Substitutions in a minibinder against the arsenical resistance operon repressor

The target is a bacterial arsenical resistance operon repressor.

Target sequence: MKVSTIPEDVLSLYEQKFKALSDKNRLRIIYELNQRGKVCVCDLTDMLELPQSKLSYHLKMLLDANIILMERIGKWNYYELNDEEIKGLLSEKLCCVFYPSTKT

Starting binder sequence: NPKEVSDMKIFRIKIFLNGKQIEQLDDADLFSIENAFRVAELILMEFQSHFGVEWVSYELEKESEGRGSLSAYDKNGKEVMLIEAELIQ

Folding the sequences together gives this model.
């Protein structure tokens, strides 16, 4: 049986995505976005009790991995989960950890 | 042949507001100094939005592959924010 060769670009892409998920603060961000939907950075700062620059660093890591999306409305940046991406990366069992209300 | 591109590096990021260091991030896993600049730009934008830091322009300075900075200036040309990035591992 011959195994398909995976292009290096695809390996690098998924390496970035899984590295982005491998952090407790980033997992907490994902959880809060799932619970609350689209939220501004000010709400995230309050919810996570993180310094602003640390939160901005984690948001950038998630943005670059396409795990979350950003929209600027007025002078504020709003963040939300990229649901399609998350569901494509996680097994159904792991999705229940992040999406408990969607398994009714 | 530079360092392996697939390896993330650890950067220290220091944030200065009006000349005073207000924050330090010691464990930023980043691919490059350019990646650190993208983080610095988001930090700058969020500080403007969240804390009302007034700036009208900013400059990036790459000193090396492992050191660089973002300097933001107000309308009078005063540096109001500095974000330094340094490769530490």
């Amino acid at each position: 049986m011959k195994v398909s060769t995976i292009p290096e670009d695809v390996l690098s892409l998924y390496e970035q995505k899984f590295k982005a998920l491998s952090d407790k603060n980033r997992l907490r961000i994902i959880y809060e976005l799932n619970q609350r939907g689209k939220v501004c950075v000010c709400d995230l700062t309050d919810m996570l009790e993180l310094p602003q620059s640390k939160l901005s660093y984690h948001l950038k890591m998630l943005l670059d991995a396409n795990i979350i999306l950003m929209e600027r409305i007025g002078k504020w940046n709003y963040y939300e989960l990229n649901d399609e991406e998350i569901k494509g990366l996680l097994s159904e069992k792991l999705c229940c950890v992040f999406y408990p209300s969607t398994k009714t | 042949n530079p360092k392996e591109v697939s390896d993330m590096k650890i950067f220290r990021i220091k944030i200065f507001l009006n000349g005073k260091q207000i924050e330090q991030l010691d464990d930023a896993d980043l691919f490059s100094i350019e990646n650190a600049f993208r983080v610095a730009e988001l930090i700058l934008m969020e500080f403007q939005s969240h804390f009302g830091v007034e700036w009208v322009s900013y400059e990036l300075e790459k000193e090396s592959e492992g050191r660089g900075s973002l300097s933001a200036y107000d309308k009078n040309g005063k540096e109001v924010m500095l974000i330094e990035a340094e490769l530490i591992q």

However plausible they seem, all structures and outcomes here are computed rather than measured.

1. How does the starting binder fare with p.Ser6Tyr and p.Glu23Phe, given that its loop residue Ser6 has no steady target contact, while Glu23, on strand 2, hydrogen-bonds to the backbone and side chain of target Ser53? The calculation disfavors this variant, so the start remains the incumbent, the best design so far. No reliable pose emerges. Phenylalanine cannot accept glutamate's hydrogen bonds, a likely cost, although the effects of the paired substitutions cannot be separated.

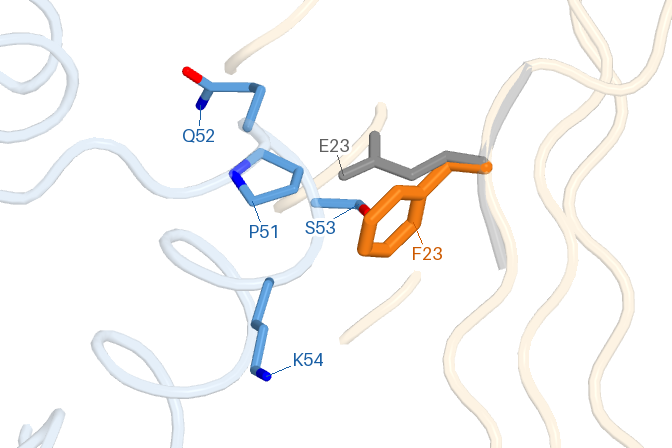
The p.Glu23Phe variant is laid onto the earlier pose, with the old side chain gray, the new one orange, and target Pro51, Gln52, Ser53 and Lys54 blue. Throughout, dashed lines are the polar contacts of just the one model drawn; the text goes by what most predictions agree on, which may be fewer bonds.

2. What follows from p.Leu30Gly, on strand 3, where the binder's leucine rests against target Tyr57 and Met61? The variant is disfavored, and the incumbent stays. The binder can no longer be placed with confidence. Glycine removes a nonpolar side chain and makes the backbone more flexible, so both the contact and the strand may suffer.

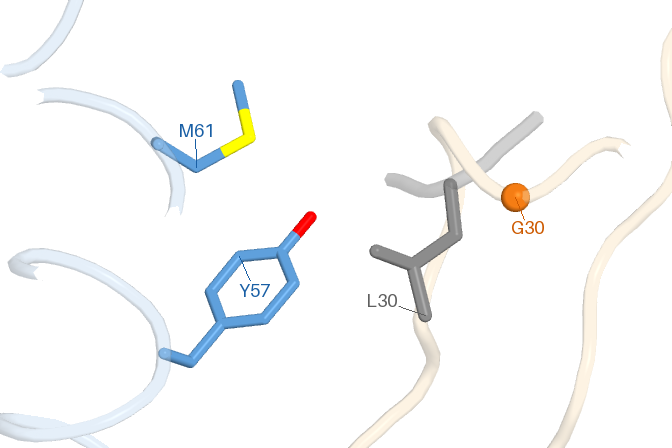
The site of p.Leu30Gly is shown with target Tyr57 and Met61.

3. Binder Glu46, on helix 1, touches target Val41 and hydrogen-bonds to target Asn77 and Tyr79; how does p.Glu46Arg compare? It is disfavored by the calculation and is not carried forward. Its pose is too uncertain to assign contacts. Arginine is longer, oppositely charged and a hydrogen-bond donor, so it probably fits poorly where glutamate acts as an acceptor.

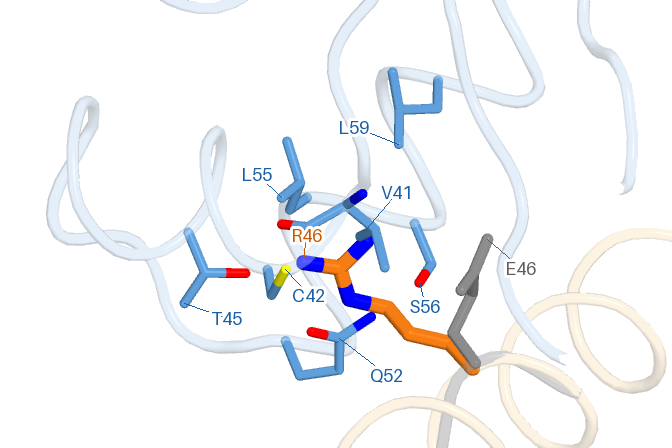
Laid onto the earlier pose, p.Glu46Arg appears among target Val41, Cys42, Thr45, Gln52, Leu55, Ser56 and Leu59.

4. What is the effect of p.Glu4Ser, in the binder's N-terminal loop, where glutamate has no lasting contact with the target? The calculation strongly favors it, and this variant becomes the incumbent. Ser4 hydrogen-bonds to target Glu15, and its neighbors join in: binder Pro2 meets target Asp9, while the backbones of binder Lys3 and Val5 hydrogen-bond to target Gln16 and Glu15, respectively. Binder Leu30 loses touch with target Met61. Replacing an acid with a small hydroxyl side chain probably relieves repulsion from Glu15 and lets the loop settle along the target helix.

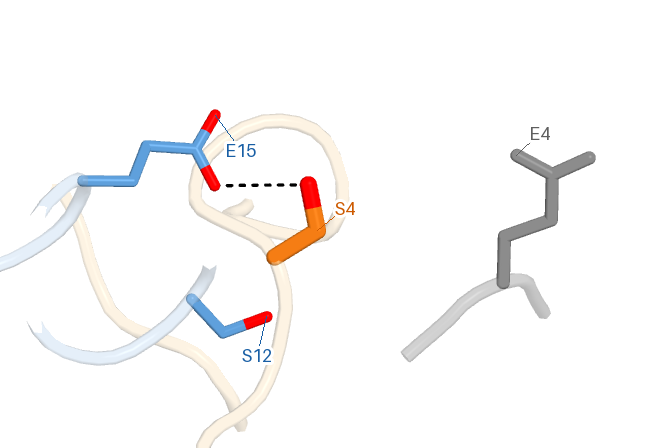
Target Ser12 and Glu15 accompany p.Glu4Ser, with the earlier binder laid onto the variant's pose.

5. Binder Glu23 now lies against target Pro51 and hydrogen-bonds to the target's Ser53 hydroxyl and the backbone of Gln52 and Ser53; what does p.Glu23Lys do? This substitution is strongly disfavored, and glutamate stays. No dependable pose is found. A carboxylate suits the exposed backbone amides at the start of a helix, whereas lysine cannot accept their hydrogen bonds and may also be repelled by target Lys54.

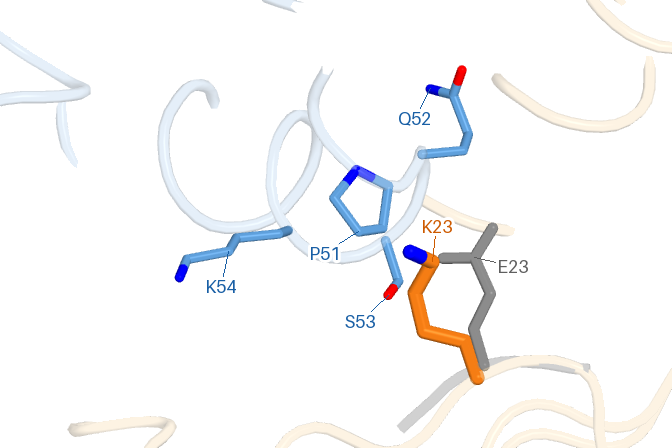
The p.Glu23Lys variant is superimposed on the earlier pose beside target Pro51, Gln52, Ser53 and Lys54.

6. How do p.Leu25Ile and p.Arg38Tyr fare together, when binder Leu25, on strand 2, contacts target Tyr57 and binder Arg38, on helix 1, contacts target Lys60? The calculation disfavors the pair, and neither is kept. Ile25 lies against target Ser53 and Lys54 instead, Tyr38 only grazes Lys60, and the backbone of binder Lys3 loses its hydrogen bond to target Gln16. These thinner contacts may contribute, but they do not reveal which substitution is responsible.

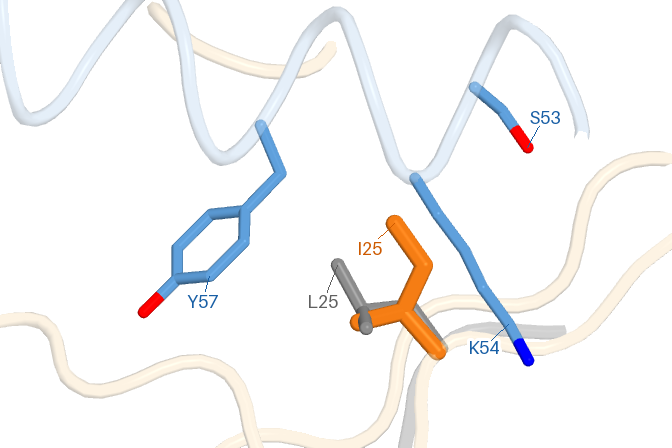
A close view shows p.Leu25Ile with target Ser53, Lys54 and Tyr57.

7. On helix 1, binder Val39 sits against target Tyr57 and Lys60; what comes of p.Val39Leu? Strongly favored by the calculation, leucine joins Ser4 in the new incumbent. It keeps the same partners, while binder Glu46 gains a hydrogen bond to target Ser56 and binder Gln48 reaches target Lys75. The longer side chain probably fills the space between the tyrosine ring and the hydrocarbon stem of Lys60 more fully. Leucine also generally suits a helix better than beta-branched valine.

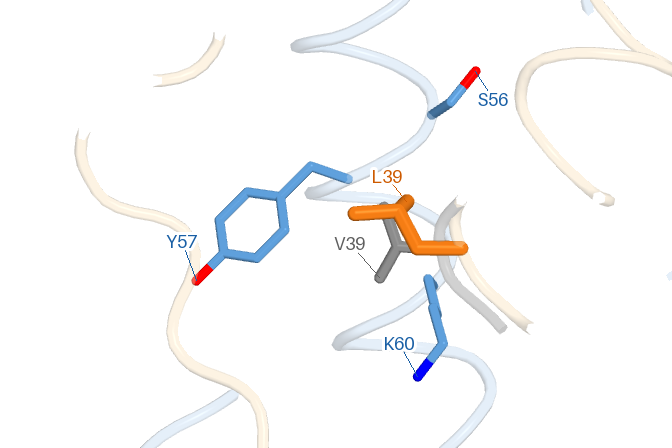
Target Ser56, Tyr57 and Lys60 are drawn around p.Val39Leu.

8. What happens with p.Gln48Asp, on helix 1, where the binder's glutamine hydrogen-bonds to target Arg72 and leans on target Lys75? The calculation has no clear preference, so Gln48 remains. Asp48 forms a salt bridge with Arg72 but leaves Lys75, and binder Glu46 loses its close fit against target Gln52. The new charge pair may roughly offset the lost contacts.

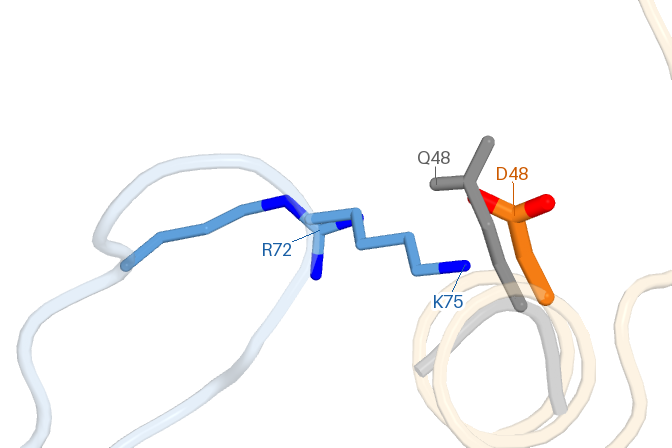
The substitution p.Gln48Asp is shown beside target Arg72 and Lys75.

9. With binder Glu23 still touching target Pro51 and hydrogen-bonding to target Gln52 and Ser53, how does p.Glu23Leu compare? The calculation disfavors it by a wide margin, and the incumbent stands. The binder adopts a different pose, with Leu23 against target Leu11, Glu15 and Phe18. Like phenylalanine and lysine, leucine offers no side-chain acceptor, which suggests that glutamate's hydrogen bonds help fix the binder's position.

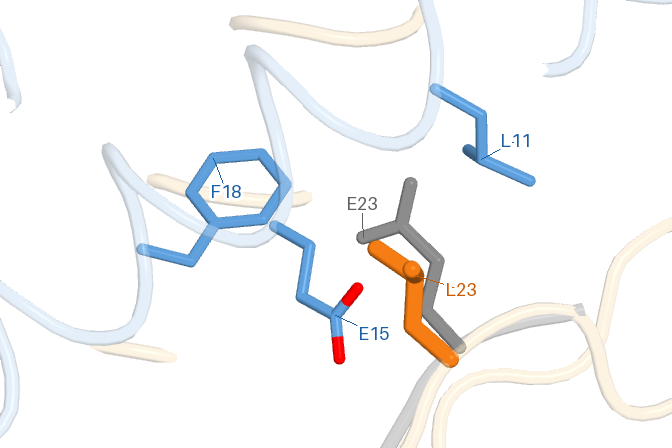
With the earlier binder laid onto the variant's pose, p.Glu23Leu appears beside target Leu11, Glu15 and Phe18.

10. Binder Leu39 contacts target Tyr57 and Lys60; what is the result of p.Leu39Gly? Glycine is heavily disfavored, so leucine is retained. The modelled complex has no trustworthy arrangement. Taken with the valine comparison, this suggests that the site rewards nonpolar bulk up to at least leucine's size, though glycine may also destabilize the binder's helix.

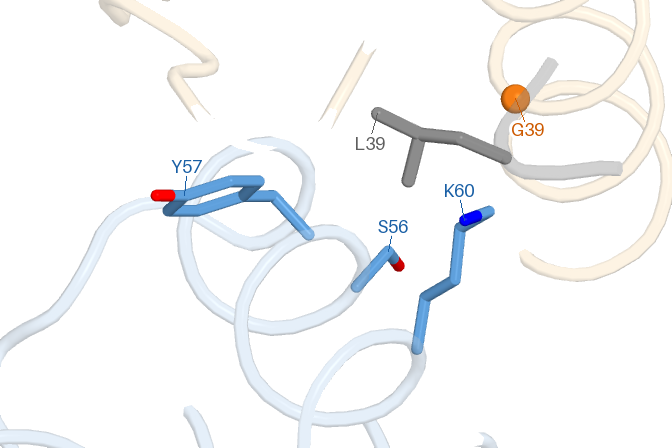
This view of p.Leu39Gly includes target Ser56, Tyr57 and Lys60.

11. On helix 1, binder Asn35 only brushes target Lys60 and Asp64, while binder Glu46 touches target Val41 and hydrogen-bonds to target Gln52, Ser56, Asn77 and Tyr79; how do p.Asn35Asp and p.Glu46Asn fare together? The pair is favored by the calculation, and both enter the incumbent. Asp35 forms a salt bridge with Lys60, although it sits near the like charge of Asp64. Asn46 touches Val41 and Gln52 and keeps the hydrogen bonds to Ser56, Asn77 and Tyr79, while binder Leu42 parts from target Ser56. The salt bridge may help, and a compact neutral amide may be easier to bury than glutamate or arginine, but neither substitution can be credited alone.

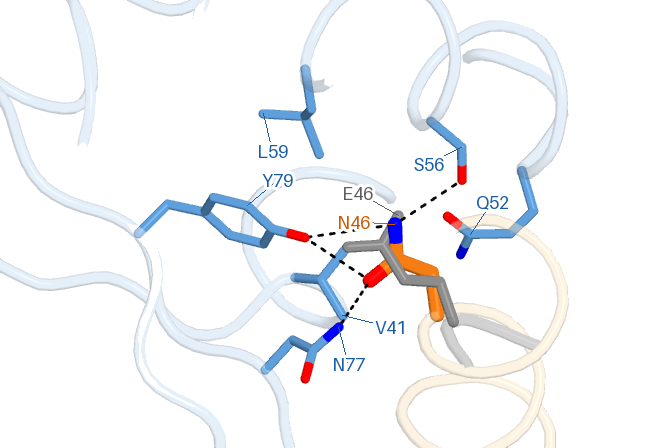
Target Val41, Gln52, Ser56, Leu59, Asn77 and Tyr79 surround p.Glu46Asn.

12. What does p.Asp29Ser do on strand 3, where the binder's aspartate forms a salt bridge with target Lys19 and its backbone hydrogen-bonds to target Tyr57? The variant comes out about level with the incumbent, which keeps Asp29. Serine preserves the backbone hydrogen bond, but the salt bridge disappears, as does the contact between binder Met8 and target Lys19. That charge pair apparently adds little, perhaps because water competes for it.

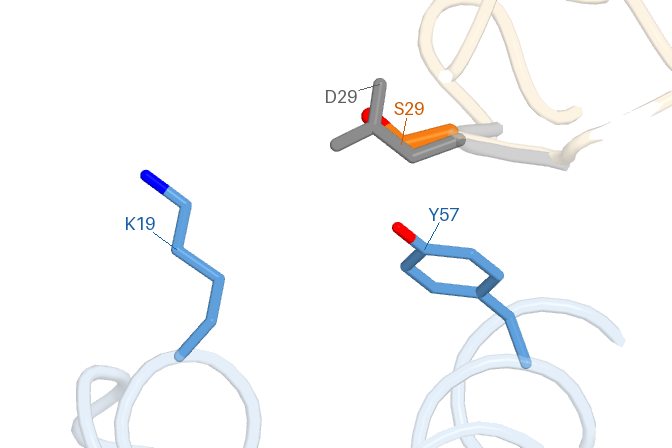
The site of p.Asp29Ser is drawn with target Lys19 and Tyr57.

13. Binder Ala28, also on strand 3, lies against target Tyr57; how does p.Ala28Leu turn out? It is strongly disfavored by the calculation, and alanine stays. The binder takes up another pose, in which Leu28 meets target Lys60. There is probably too little room beside the tyrosine for a larger, branched side chain.

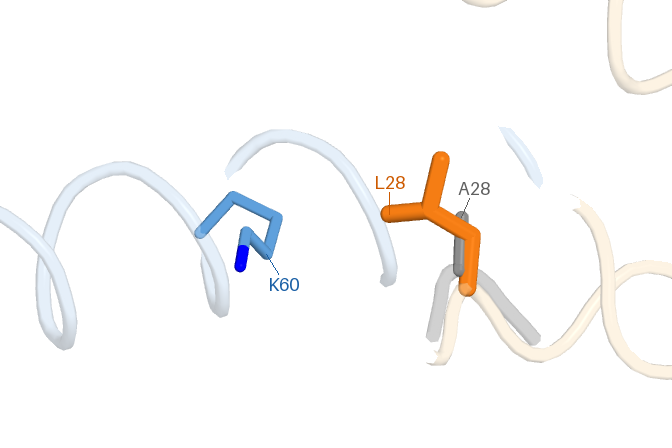
Target Lys60 is shown with p.Ala28Leu, the earlier binder being laid onto the variant's pose.

14. What follows from p.Ile43Met, on helix 1, where the binder's isoleucine touches target Ser53? Neither residue is clearly favored, and Ile43 remains. Methionine reaches target Ser56 as well as Ser53, and binder His50 trades target Cys42 for Gln52. Meanwhile, binder Asn46 loses contact with target Gln52, and binder Ser49 loses its hydrogen bond to the backbone of target Asn77. These gains and losses appear to cancel.

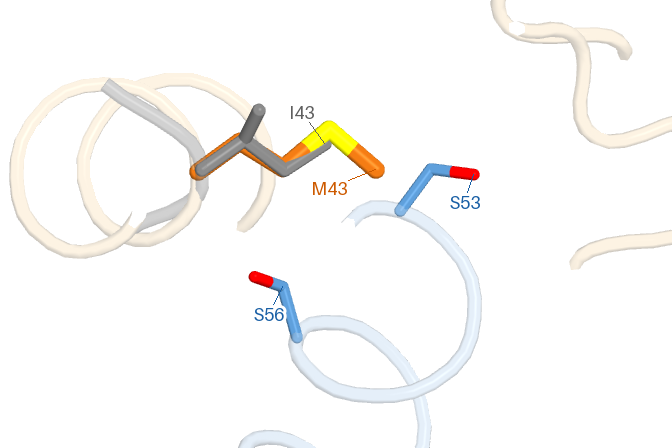
A close view shows p.Ile43Met with target Ser53 and Ser56.

15. How do p.Ala28Met and p.Leu42Val fare together, given that binder Ala28 touches target Tyr57 and binder Leu42, on helix 1, rests on target Leu59 and Lys60? The calculation disfavors the combination, leaving the incumbent unchanged. Met28 still meets Tyr57, while Val42 touches target Ser56 and Lys60 but not Leu59. Binder Arg38 gains a salt bridge with target Asp64, binder Ile43 reaches Ser56, and the backbone of binder Met45 hydrogen-bonds to target Arg72. However, binder Ile15 leaves target Ser53, and binder Glu23 loses its hold on target Pro51 and the Gln52 backbone. Crowding at position 28, shorter reach at position 42, or both may shift the binder.

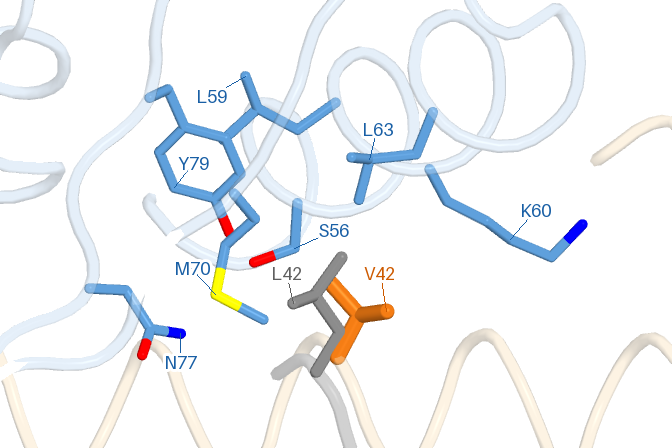
Target Ser56, Leu59, Lys60, Leu63, Met70, Asn77 and Tyr79 are drawn around p.Leu42Val.

16. Binder Met45, on helix 1, lies along target Arg72; what is the effect of p.Met45Tyr? The calculation rates them about equally, so methionine is kept. Tyr45 rests on the same arginine, suggesting that either a flexible chain or an aromatic ring can supply this contact.

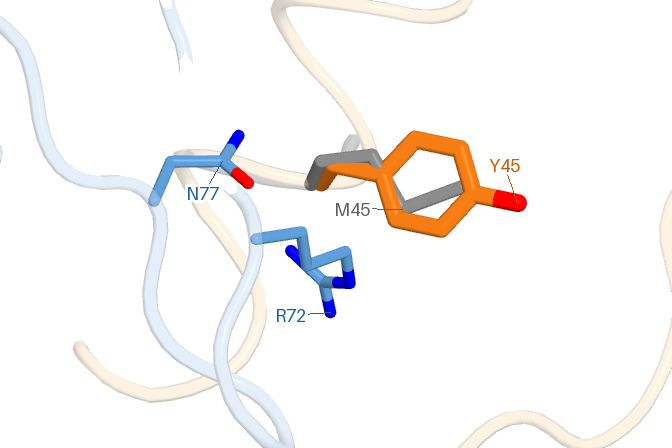
The substitution p.Met45Tyr appears with target Arg72 and Asn77.

The best design overall is variant 11, which carries p.Glu4Ser, p.Asn35Asp, p.Val39Leu and p.Glu46Asn. The calculation strongly favors it over the start, and its interface is predicted with confidence.

Final binder sequence: NPKSVSDMKIFRIKIFLNGKQIEQLDDADLFSIEDAFRLAELILMNFQSHFGVEWVSYELEKESEGRGSLSAYDKNGKEVMLIEAELIQ

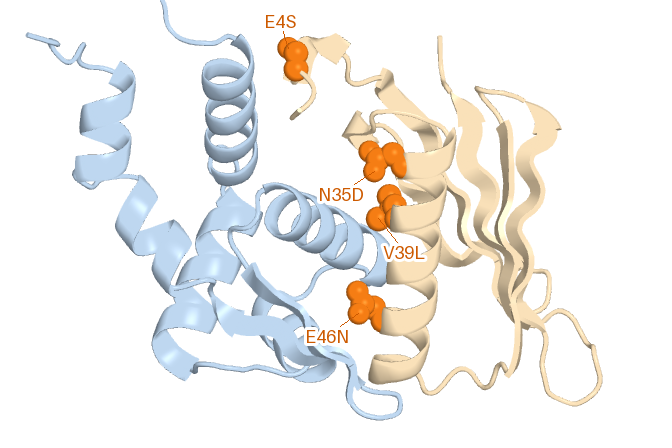
The whole final complex shows the target in pale blue, the binder in pale orange, and side chains that differ from the start as orange spheres.

Against this target, the predictions favor a binder with polar anchors around a snug nonpolar center. Binder Glu23 supplies acceptors for the start of the target helix at Gln52 and Ser53, and a small, neutral serine at position 4 appears to let the N-terminal loop engage target Glu15. Around target Tyr57 and Lys60, the preferred binder side chains are leucines at 39 and 30 and a small alanine at 28. An acid at 35, facing target Lys60, and a short amide at 46, facing target Ser56, Asn77 and Tyr79, are favored as a pair. The case for keeping binder Leu25 and Leu42 also rests on paired substitutions, while positions 29, 43, 45 and 48 tolerate the alternatives tried.

The predictions argue against a nonpolar or positive residue at binder position 23, glutamate at 4, arginine at 46, added bulk at 28, and glycine in place of the leucines at 30 and 39.